# Side-chain replacements in an antibody Fv designed against a bacterial zinc-finger protein

The target was a transcription factor zinc-finger domain-containing protein from Gammaproteobacteria.

Target sequence: MSCPLCGNTNALEDLSFGGGLRIYCEPCGGFYRISTTLNALADGKAYDTERTRARLKKKRETDKLEDQEPALGAEDKDLLVEPN

Starting Fv, numbered sequentially along each chain: VH: EVQLLESGGGLVQPGGSLRLSCAASGFTLSDYVMSWVRQAPGKGLEWVSSIDDELGNTYYADSVKGRFTISRDNSKNTLYLQMNSLRAEDTAVYYCARHGGRGGYSGSAMRVWGQGTTVTVSS VL: QAVLTQPASLSASPGASASLTCTLRSGISVSQSMIYWYQQKPGSPPQYLLRYFPDSYKQQGSGVPSRFSGSKDASANAGILLISGLQSEDEADYYCMIHGINSIVFGGGTKLTVL

The two are predicted to dock like this:
């Protein structure tokens, strides 16, 4: 699949996950999640790739949990931009 | 040191009630997804219930829905399982488990387990 | 139809390899499922071993030896726990697990005997 953040065509979705999207994308730093709410808000828009990767990196550095998978939620809608 | 300690197991008659406790130490319980997992004698693991981190959403196996209630008391750093209308098939060792991930119901590993408490439902 | 199916028992010799299978129900693809593995020794609680998302990702549990690894058999729709260089302490019950929508599902478990 194409990564919703950067367009990488080698991204993978974990389809066993039941709470929004769980995506593996190596250029975006590995696994990340998108809430159902943010995914709906993103319809017809694009993510600012550079700002989104930076936010995911910061979330990974702040959260020390063993199964660290940064999540983007409705509070991250500022990352959405108009597509070109 | 991270630890989970279950208590409250015992012998109870069918139709009875029992409340299990899981005391957490070394971490804040409400920061993690927590689960109850049971194991009948000589049988495999069966997930019973989970509670999300600070959001507190609860999830139940079909076999226990309407009879069991998972909850927590953050001031005591303790997880509970209220078991009502108990049946013989509820006889098991009940484990408390901490996941390695945060809530919003995210798939994560059960990384820390207690020693279990035994529930026997018998006449 | 069980969501996850594991053989009840498996035997292998010390020093050999064992492949423990976890077959997913029709309609759930092994290639798009994160599979978790747990070990349980008699009288003890389970321990997390590893998780594996086939072809892309694996994560070892803390202190788990590298001789434990995950893989898949796509033609059988099965996840595999591979244990190489079998040791007597690997004799245990092994459970696979996946997440479902608002649920968690364990396989029935495999008793591994090291003879």
């Amino acid at each position: 699949m194409s990564c919703p953040l950067c367009g990488n065509t080698n991204a993978l979705e974990d389809l066993s996950f039941g709470g929004g999207l769980r995506i593996y994308c190596e250029p975006c730093g590995g696994f990340y999640r998108i809430s159902t709410t943010l995914n709906a808000l993103a319809d017809g828009k694009a993510y600012d790739t550079e700002r989104t990767r930076a936010r995911l990196k910061k979330k990974r550095e702040t959260d020390k949990l063993e199964d660290q998978e940064p999540a983007l939620g409705a509070e991250d809608k500022d990352l959405l931009v108009e597509p070109n | 040191e991270v630890q989970l300690l279950e208590s409250g197991g015992g012998l109870v008659q069918p139709g009875g009630s029992l409340r299990l406790s899981c005391a957490a130490s070394g971490f804040t319980l409400s920061d993690y997804v927590m689960s109850w997992v049971r194991q009948a004698p000589g049988k495999g693991l069966e997930w019973v219930s989970s509670i999300d981190d600070e959001l507190g959403n609860t999830y139940y196996a079909d076999s226990v829905k309407g009879r069991f209630t998972i909850s927590r008391d953050n001031s005591k750093n303790t997880l509970y399982l209220q078991m009502n209308s108990l049946r013989a098939e509820d006889t098991a060792v009940y484990y408390c488990a901490r996941h390695g991930g945060r809530g919003g119901y995210s798939g994560s590993a059960m990384r820390v387990w207690g020693q279990g408490t035994t529930v026997t439902v018998s006449s | 139809q069980a969501v996850l199916t594991q053989p009840a028992s498996l035997s292998a010799s010390p020093g050999a390899s064992a492949s423990l299978t976890c077959t997913l129900r029709s309609g759930i693809s092994v290639s798009q499922s994160m599979i978790y593995w747990y070990q349980q020794k008699p009288g003890s609680p389970p321990q997390y071993l590893l998780r594996y998302f086939p072809d892309s990702y694996k994560q070892q549990g803390s202190g788990v030896p590298s001789r434990f690894s995950g893989s898949k058999d796509a033609s059988a729709n099965a996840g595999i726990l591979l244990i190489s260089g079998l040791q007597s302490e690997d004799e245990a019950d092994y459970y696979c697990m996946i997440h479902g929508i608002n649920s968690i599902v364990f396989g029935g478990g495999t008793k591994l005997t090291v003879l």

All structures and binding outcomes described here were predicted by computation, not measured.

## Trial 1: light Gln32Asn and Ser33His

Light Gln32 lay against target Leu15 and paired with the backbone of Leu15 and Ser16, while light Ser33 only grazed the target. Once both were replaced, the predicted interaction was strengthened, and the variant became the baseline.

Light Asn32 exchanged the Ser16 bond for one to the target's Glu13 backbone. Light His33 contacted target Leu15 and hydrogen-bonded to Ser16. Together they probably gripped this loop more fully.

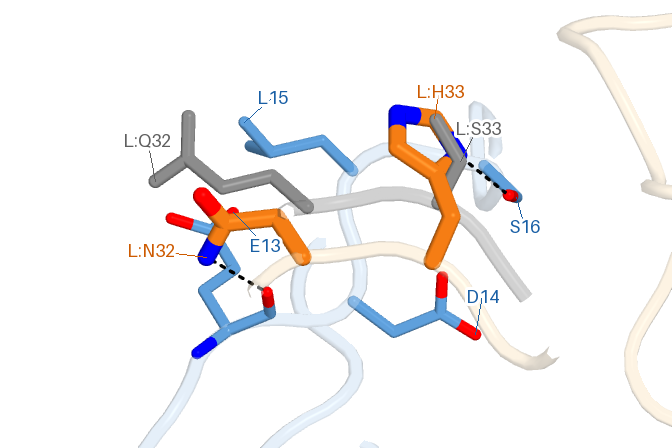
Light Gln32Asn and Ser33His beside target Glu13 to Ser16, with old side chains gray, new ones orange and target residues blue. Dashes in these pictures mark polar contacts in a single prediction; some don't hold up in repeat predictions, and the text doesn't count them.

## Trial 2: heavy Arg102Leu and light Phe53Leu

Heavy Arg102 formed a salt bridge with target Asp63, and light Phe53 rested on target Leu12, Asp14, Tyr24 and Phe31. The predicted outcome for target engagement was a large loss. No reliable pose emerged, so removal of the charge, the ring or both may have been responsible.

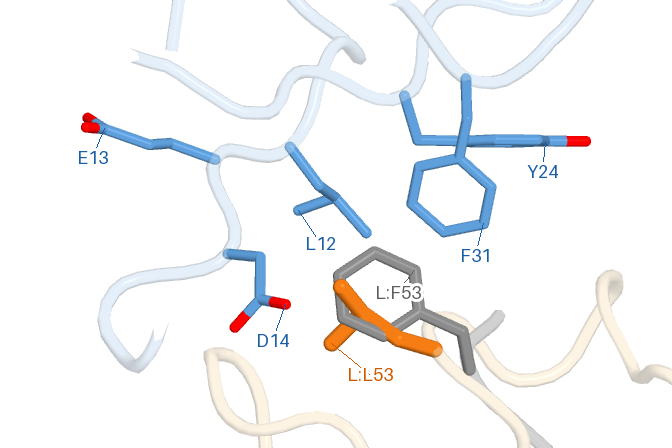
Light Phe53Leu with target Leu12, Asp14, Tyr24 and Phe31.

## Trial 3: heavy Ser108Asp, light Asn32Ser and light Met34Asp

Heavy Ser108 touched target Asp67, light Asn32 held target Glu13 and Leu15, and light Met34 met target Phe31. Predicted affinity went down sharply, and the binder could not be placed confidently. New carboxylates beside an acid and an aromatic ring were plausible liabilities.

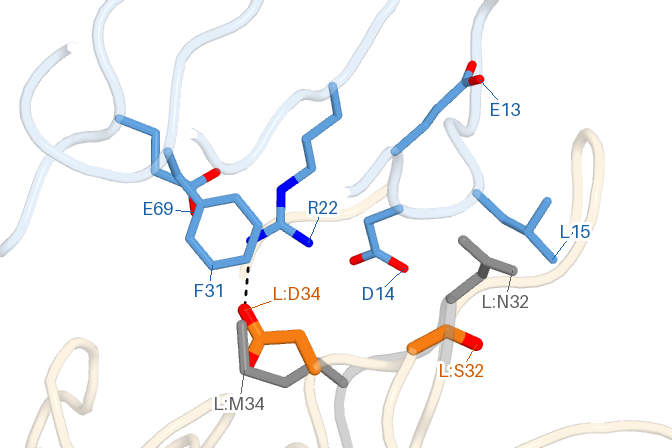
Light Met34Asp and Asn32Ser with target Glu13, Leu15 and Phe31.

## Trial 4: heavy Glu54Asp and light Asn32Arg

Heavy Glu54 had no stable contact, whereas light Asn32 bonded to the target backbone at Glu13 and Leu15. In this variant, the modelled interaction was strongly disfavoured.

Light Arg32 merely brushed the loop, the pose shifted, and heavy Gly100 lost its backbone bonds to target Glu66 and Asp67. Arginine probably could not reproduce the short amide's bonding geometry.

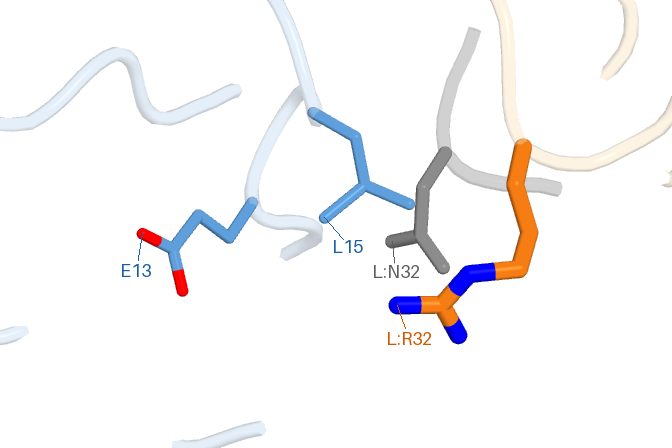
Light Asn32Arg with target Glu13 and Leu15.

## Trial 5: heavy Tyr32Ser and Gly103Asp

Heavy Tyr32 leaned on target Leu65, and heavy Gly103 scarcely reached target Arg33. With both replacements in the binder, predicted affinity roughly held, and neither was kept. Heavy Asp103 formed a salt bridge with Arg33, perhaps offsetting the serine's reduced contact with Leu65.

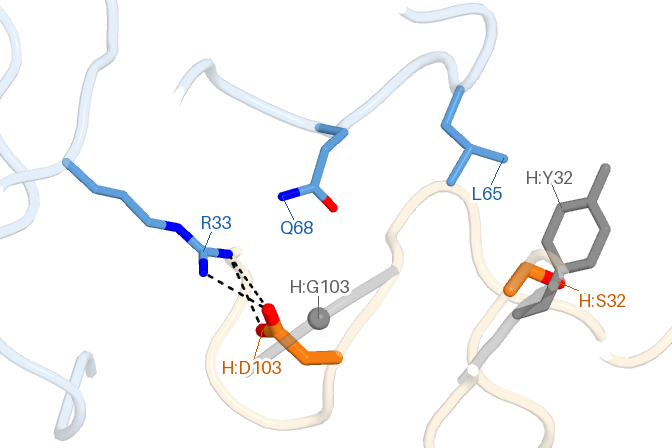
Heavy Gly103Asp and Tyr32Ser with target Arg33, Leu65 and Gln68.

## Trial 6: heavy Tyr105Ser, Ser108Thr and Met110Ile

Of these residues, only heavy Ser108 consistently touched the target, at Asp67. Once the replacements were made, the computed interaction was strengthened, and all three entered the baseline.

Heavy Ser105 hydrogen-bonded to target Glu69, heavy Thr108 retained the Asp67 contact, and heavy Ile110 made no steady contact. The heavy Gly104 backbone also bonded to target Arg33. These added polar contacts may explain the gain, although no replacement was tested alone.

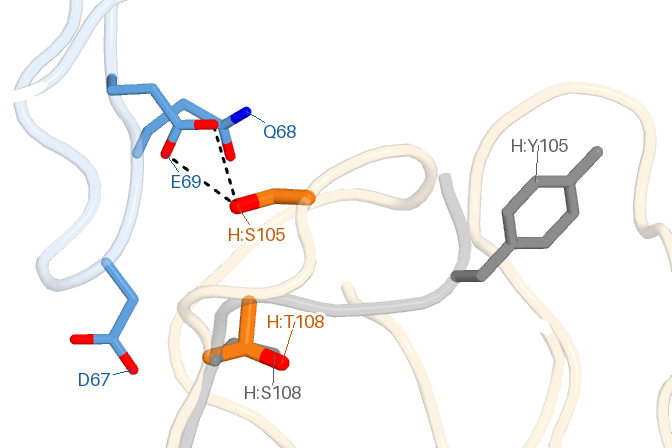
Heavy Tyr105Ser and Ser108Thr with target Asp67 to Glu69, the old binder superposed on the new pose.

## Trial 7: heavy Gly107Asn and light Met34Ala

Heavy Gly107 skimmed target Arg22 and Asp67, while light Met34 lay against target Phe31. The result was a large loss in predicted engagement.

Heavy Asn107 contacted target Arg22 and bonded to Asp14, but light Ala34 fell short of Phe31. Lost hydrophobic packing, or crowding at the former glycine, probably outweighed the new bond.

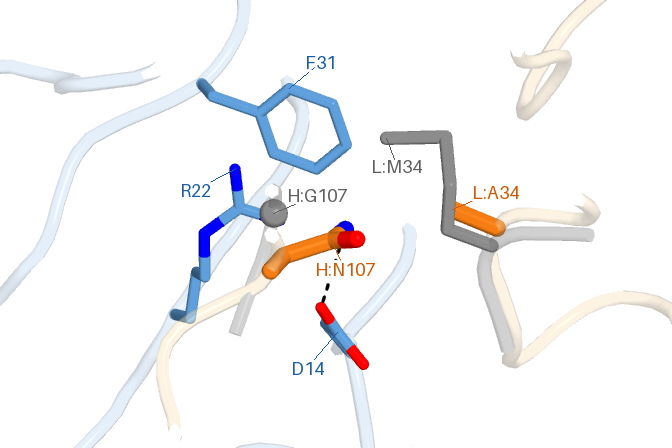
Heavy Gly107Asn and light Met34Ala with target Asp14, Arg22 and Phe31.

## Trial 8: heavy Gly107Ser, heavy Arg111Tyr and light Pro54Leu

Heavy Gly107 made only marginal contact, heavy Arg111 formed salt bridges with target Glu66 and Asp67, and light Pro54 touched target Leu12 and Tyr24. Predicted affinity dropped steeply. Without a dependable pose, the missing positive charge was only one possible cause.

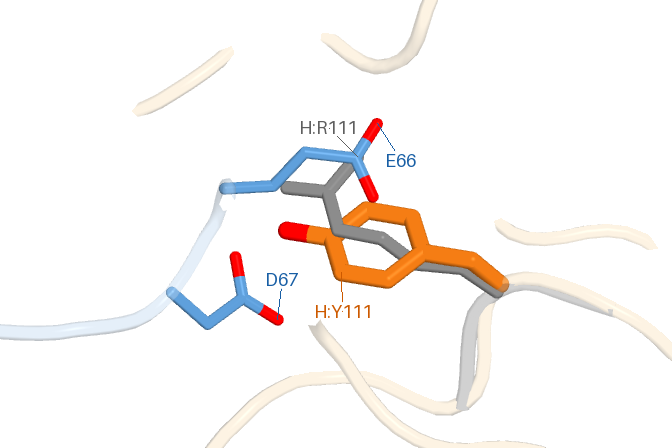
Heavy Arg111Tyr with target Glu66 and Asp67, the variant superposed on the earlier pose.

## Trial 9: light Phe53Glu and Pro54Leu

Both original residues covered target Leu12 and Tyr24, and light Phe53 also reached target Asp14 and Phe31. Interaction was predicted to be strongly disfavoured, and no credible pose was found. Glutamate likely suited this largely hydrophobic patch and its neighbouring acid poorly, and losing proline may have reshaped the binder's loop.

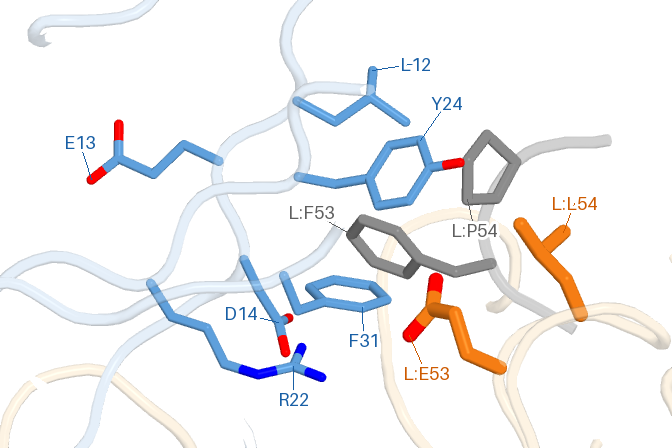
Light Phe53Glu and Pro54Leu with target Leu12, Asp14, Tyr24 and Phe31.

## Trial 10: heavy Gly101Ser and Arg102Lys

Heavy Gly101 grazed target Leu65, Asp67 and Gln68, while heavy Arg102 engaged target Asp63, Leu65 and Gln68. When both were replaced, predicted affinity fell markedly.

In a shifted pose, heavy Ser101 bonded to target Asp67, but heavy Lys102 lacked the Asp63 salt bridge. Positive charge alone seemed insufficient, although the serine could also have displaced the loop.

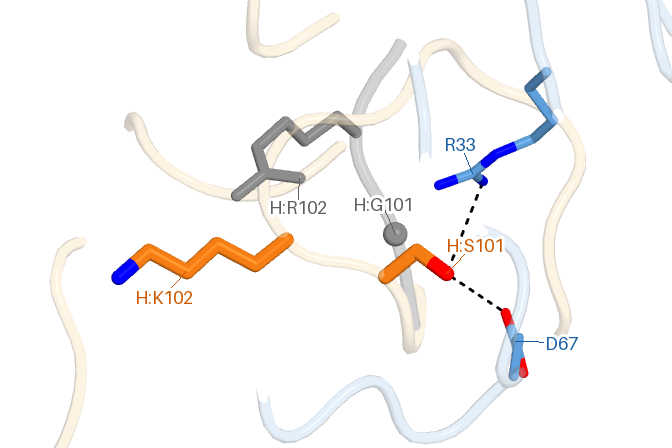
Heavy Arg102Lys and Gly101Ser with target Arg33 and Asp67, the old binder superposed on the new pose.

## Trial 11: heavy Leu29Phe and light Ser29Asn

Neither original residue touched the target consistently. Once both were replaced, the predicted interaction was strengthened, and the pair joined the baseline.

The new residues also lacked stable target contacts. Heavy Asp31 gained contact with target Leu65, while heavy Arg111 lost its salt bridge to target Glu66. The contacts did not clearly explain the improvement.

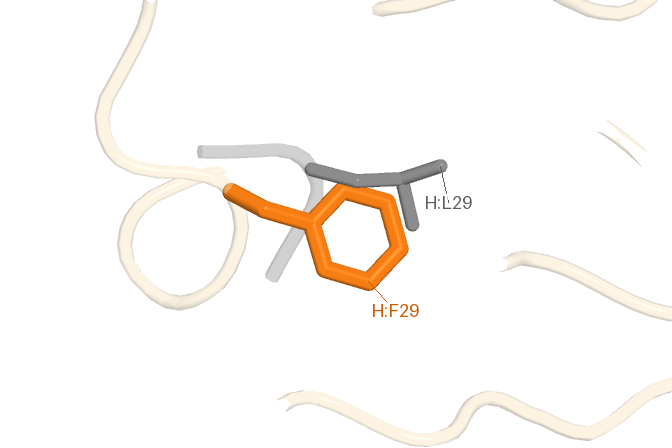
Heavy Leu29Phe, with no target residue near enough to draw.

## Trial 12: heavy Gly104Ser and light Phe53Ile

The heavy Gly104 backbone bonded to target Arg33, and light Phe53 spanned target Leu12, Asp14, Tyr24 and Phe31. The computed outcome was a large loss of engagement.

Heavy Ser104 lost that bond, and light Ile53 retained only Leu12 and Phe31. A branched side chain apparently covered less than the ring, and serine may have restricted the heavy loop.

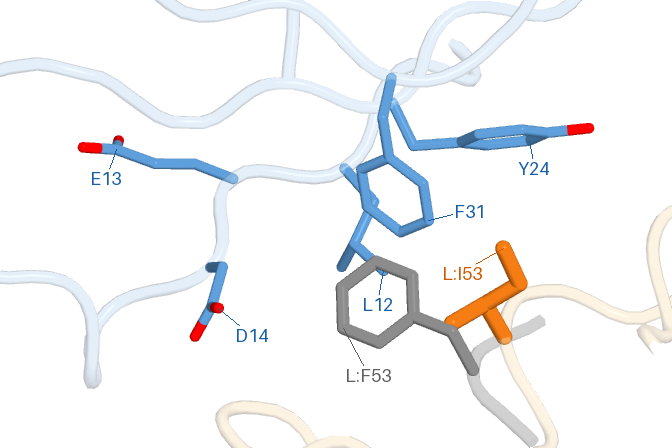
Light Phe53Ile with target Leu12, Asp14, Tyr24 and Phe31.

## Trial 13: heavy Arg102Leu and light Asn32Tyr

Heavy Arg102 paired with target Asp63, and light Asn32 bonded to the target's Glu13 backbone. Predicted affinity for the variant went down.

Both interactions disappeared, although backbone bonds to target Gln68 and Leu15 survived. Light Tyr32 added contact with target Leu12, seemingly too little to compensate.

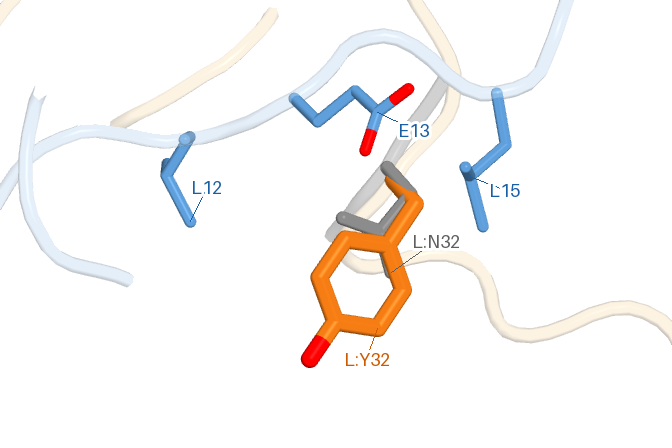
Light Asn32Tyr with target Leu12, Glu13 and Leu15.

## Trial 14: light Asn32Val, Arg51Lys and Tyr57Lys

Light Asn32 bonded to target Glu13 and Leu15, light Arg51 paired with target Asp67, and light Tyr57 covered target Tyr24 and Phe31. Under these replacements, the modelled interaction was heavily disfavoured.

Light Lys51 kept the salt bridge, but light Val32 lost the hydrogen bonds and light Lys57 made no lasting contact. Those losses probably both contributed.

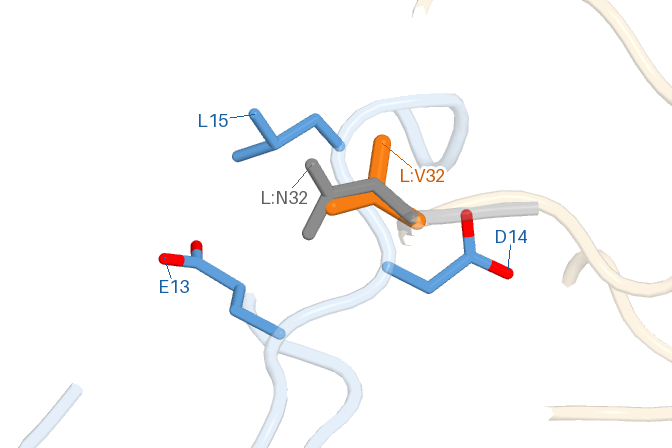
Light Asn32Val with target Glu13, Asp14 and Leu15.

## Trial 15: heavy Leu55Arg, light Asn32Gln and light His33Asn

Heavy Leu55 had no stable contact, while light Asn32 and His33 held target Glu13, Leu15 and Ser16. With the replacements introduced, predicted affinity fell sharply.

Light Gln32 lacked the Glu13 bond, light Asn33 hardly reached the target, and heavy Arg55 remained unengaged. A looser hold on this target loop was the likely cause.

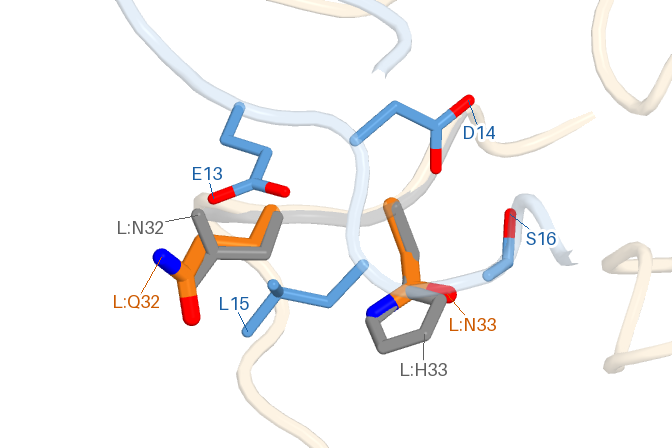
Light Asn32Gln and His33Asn with target Glu13 to Ser16.

## Trial 16: heavy Arg102Tyr and Ser105Tyr

Heavy Arg102 paired with target Asp63, and heavy Ser105 bonded to target Glu69. Once both became tyrosine, the predicted interaction was undermined.

Heavy Tyr102 still met target Leu65 and Gln68, but neither tyrosine engaged those acids, which plausibly accounted for the decline.

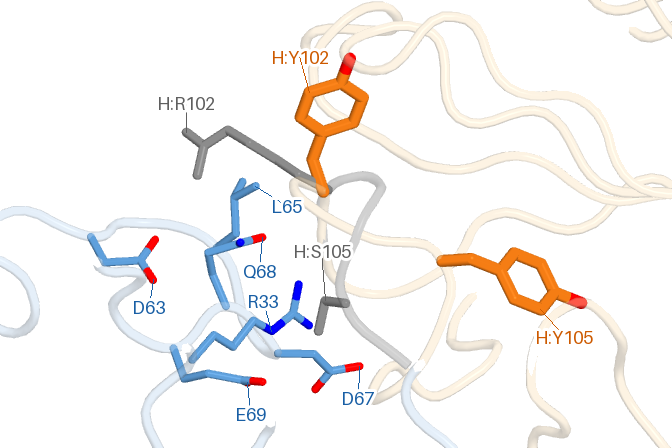
Heavy Arg102Tyr and Ser105Tyr with target Asp63, Leu65, Gln68 and Glu69.

## Trial 17: heavy Arg102Tyr, light His33Met and light Gly100His

Heavy Arg102 formed its salt bridge to target Asp63, and light His33 bonded to target Ser16, which light Gly100 grazed. The predicted outcome for engagement was a loss.

Heavy Tyr102 hydrogen-bonded to Asp63, light Met33 touched Ser16 without bonding, and light His100 found no stable partner. Weaker polar interactions were a probable explanation.

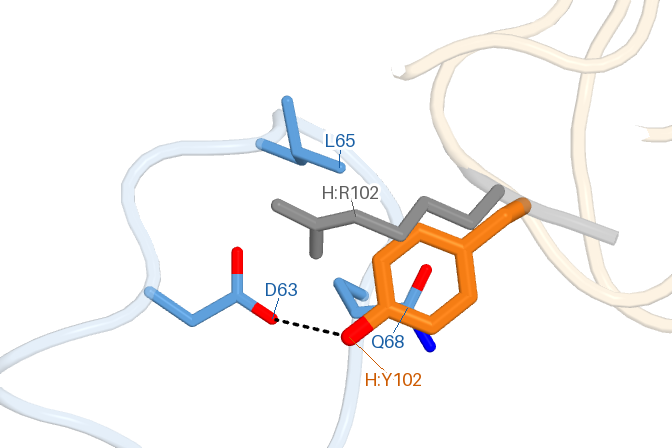
Heavy Arg102Tyr with target Asp63, Leu65 and Gln68.

## The final design and what the predictions favoured

The best design came from trial 11. It carried heavy Leu29Phe, Tyr105Ser, Ser108Thr and Met110Ile with light Ser29Asn, Gln32Asn and Ser33His. Its predicted binding was far better than that of the starting Fv, and its interface was modelled with moderate confidence.

Final sequence: VH: EVQLLESGGGLVQPGGSLRLSCAASGFTFSDYVMSWVRQAPGKGLEWVSSIDDELGNTYYADSVKGRFTISRDNSKNTLYLQMNSLRAEDTAVYYCARHGGRGGSSGTAIRVWGQGTTVTVSS VL: QAVLTQPASLSASPGASASLTCTLRSGINVSNHMIYWYQQKPGSPPQYLLRYFPDSYKQQGSGVPSRFSGSKDASANAGILLISGLQSEDEADYYCMIHGINSIVFGGGTKLTVL

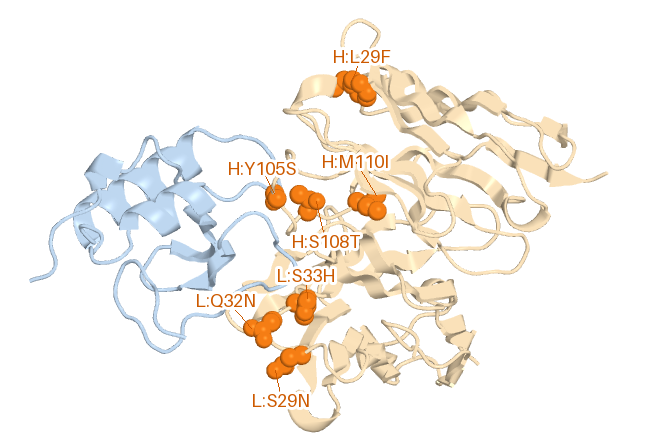
The final complex, with the target pale blue, the binder pale orange and side chains differing from the start as orange spheres.

Along the target's acidic loop, from Asp63 to Glu69, the predictions favoured arginines at heavy 98, 102 and 111 and light 51, with a small hydroxyl side chain at heavy 105. Over target Leu12, Tyr24 and Phe31, they favoured aromatic and nonpolar cover from light Met34, Phe53, Pro54 and Tyr57. Target Glu13 to Ser16 was best matched by the hydrogen-bonding pair light Asn32 and His33.

The predictions disfavoured variants that removed heavy Arg102, shrank or charged the hydrophobic cover, or added side chains at heavy Gly101, Gly104 or Gly107. Because every trial combined replacements, these preferences for individual positions remained inferences.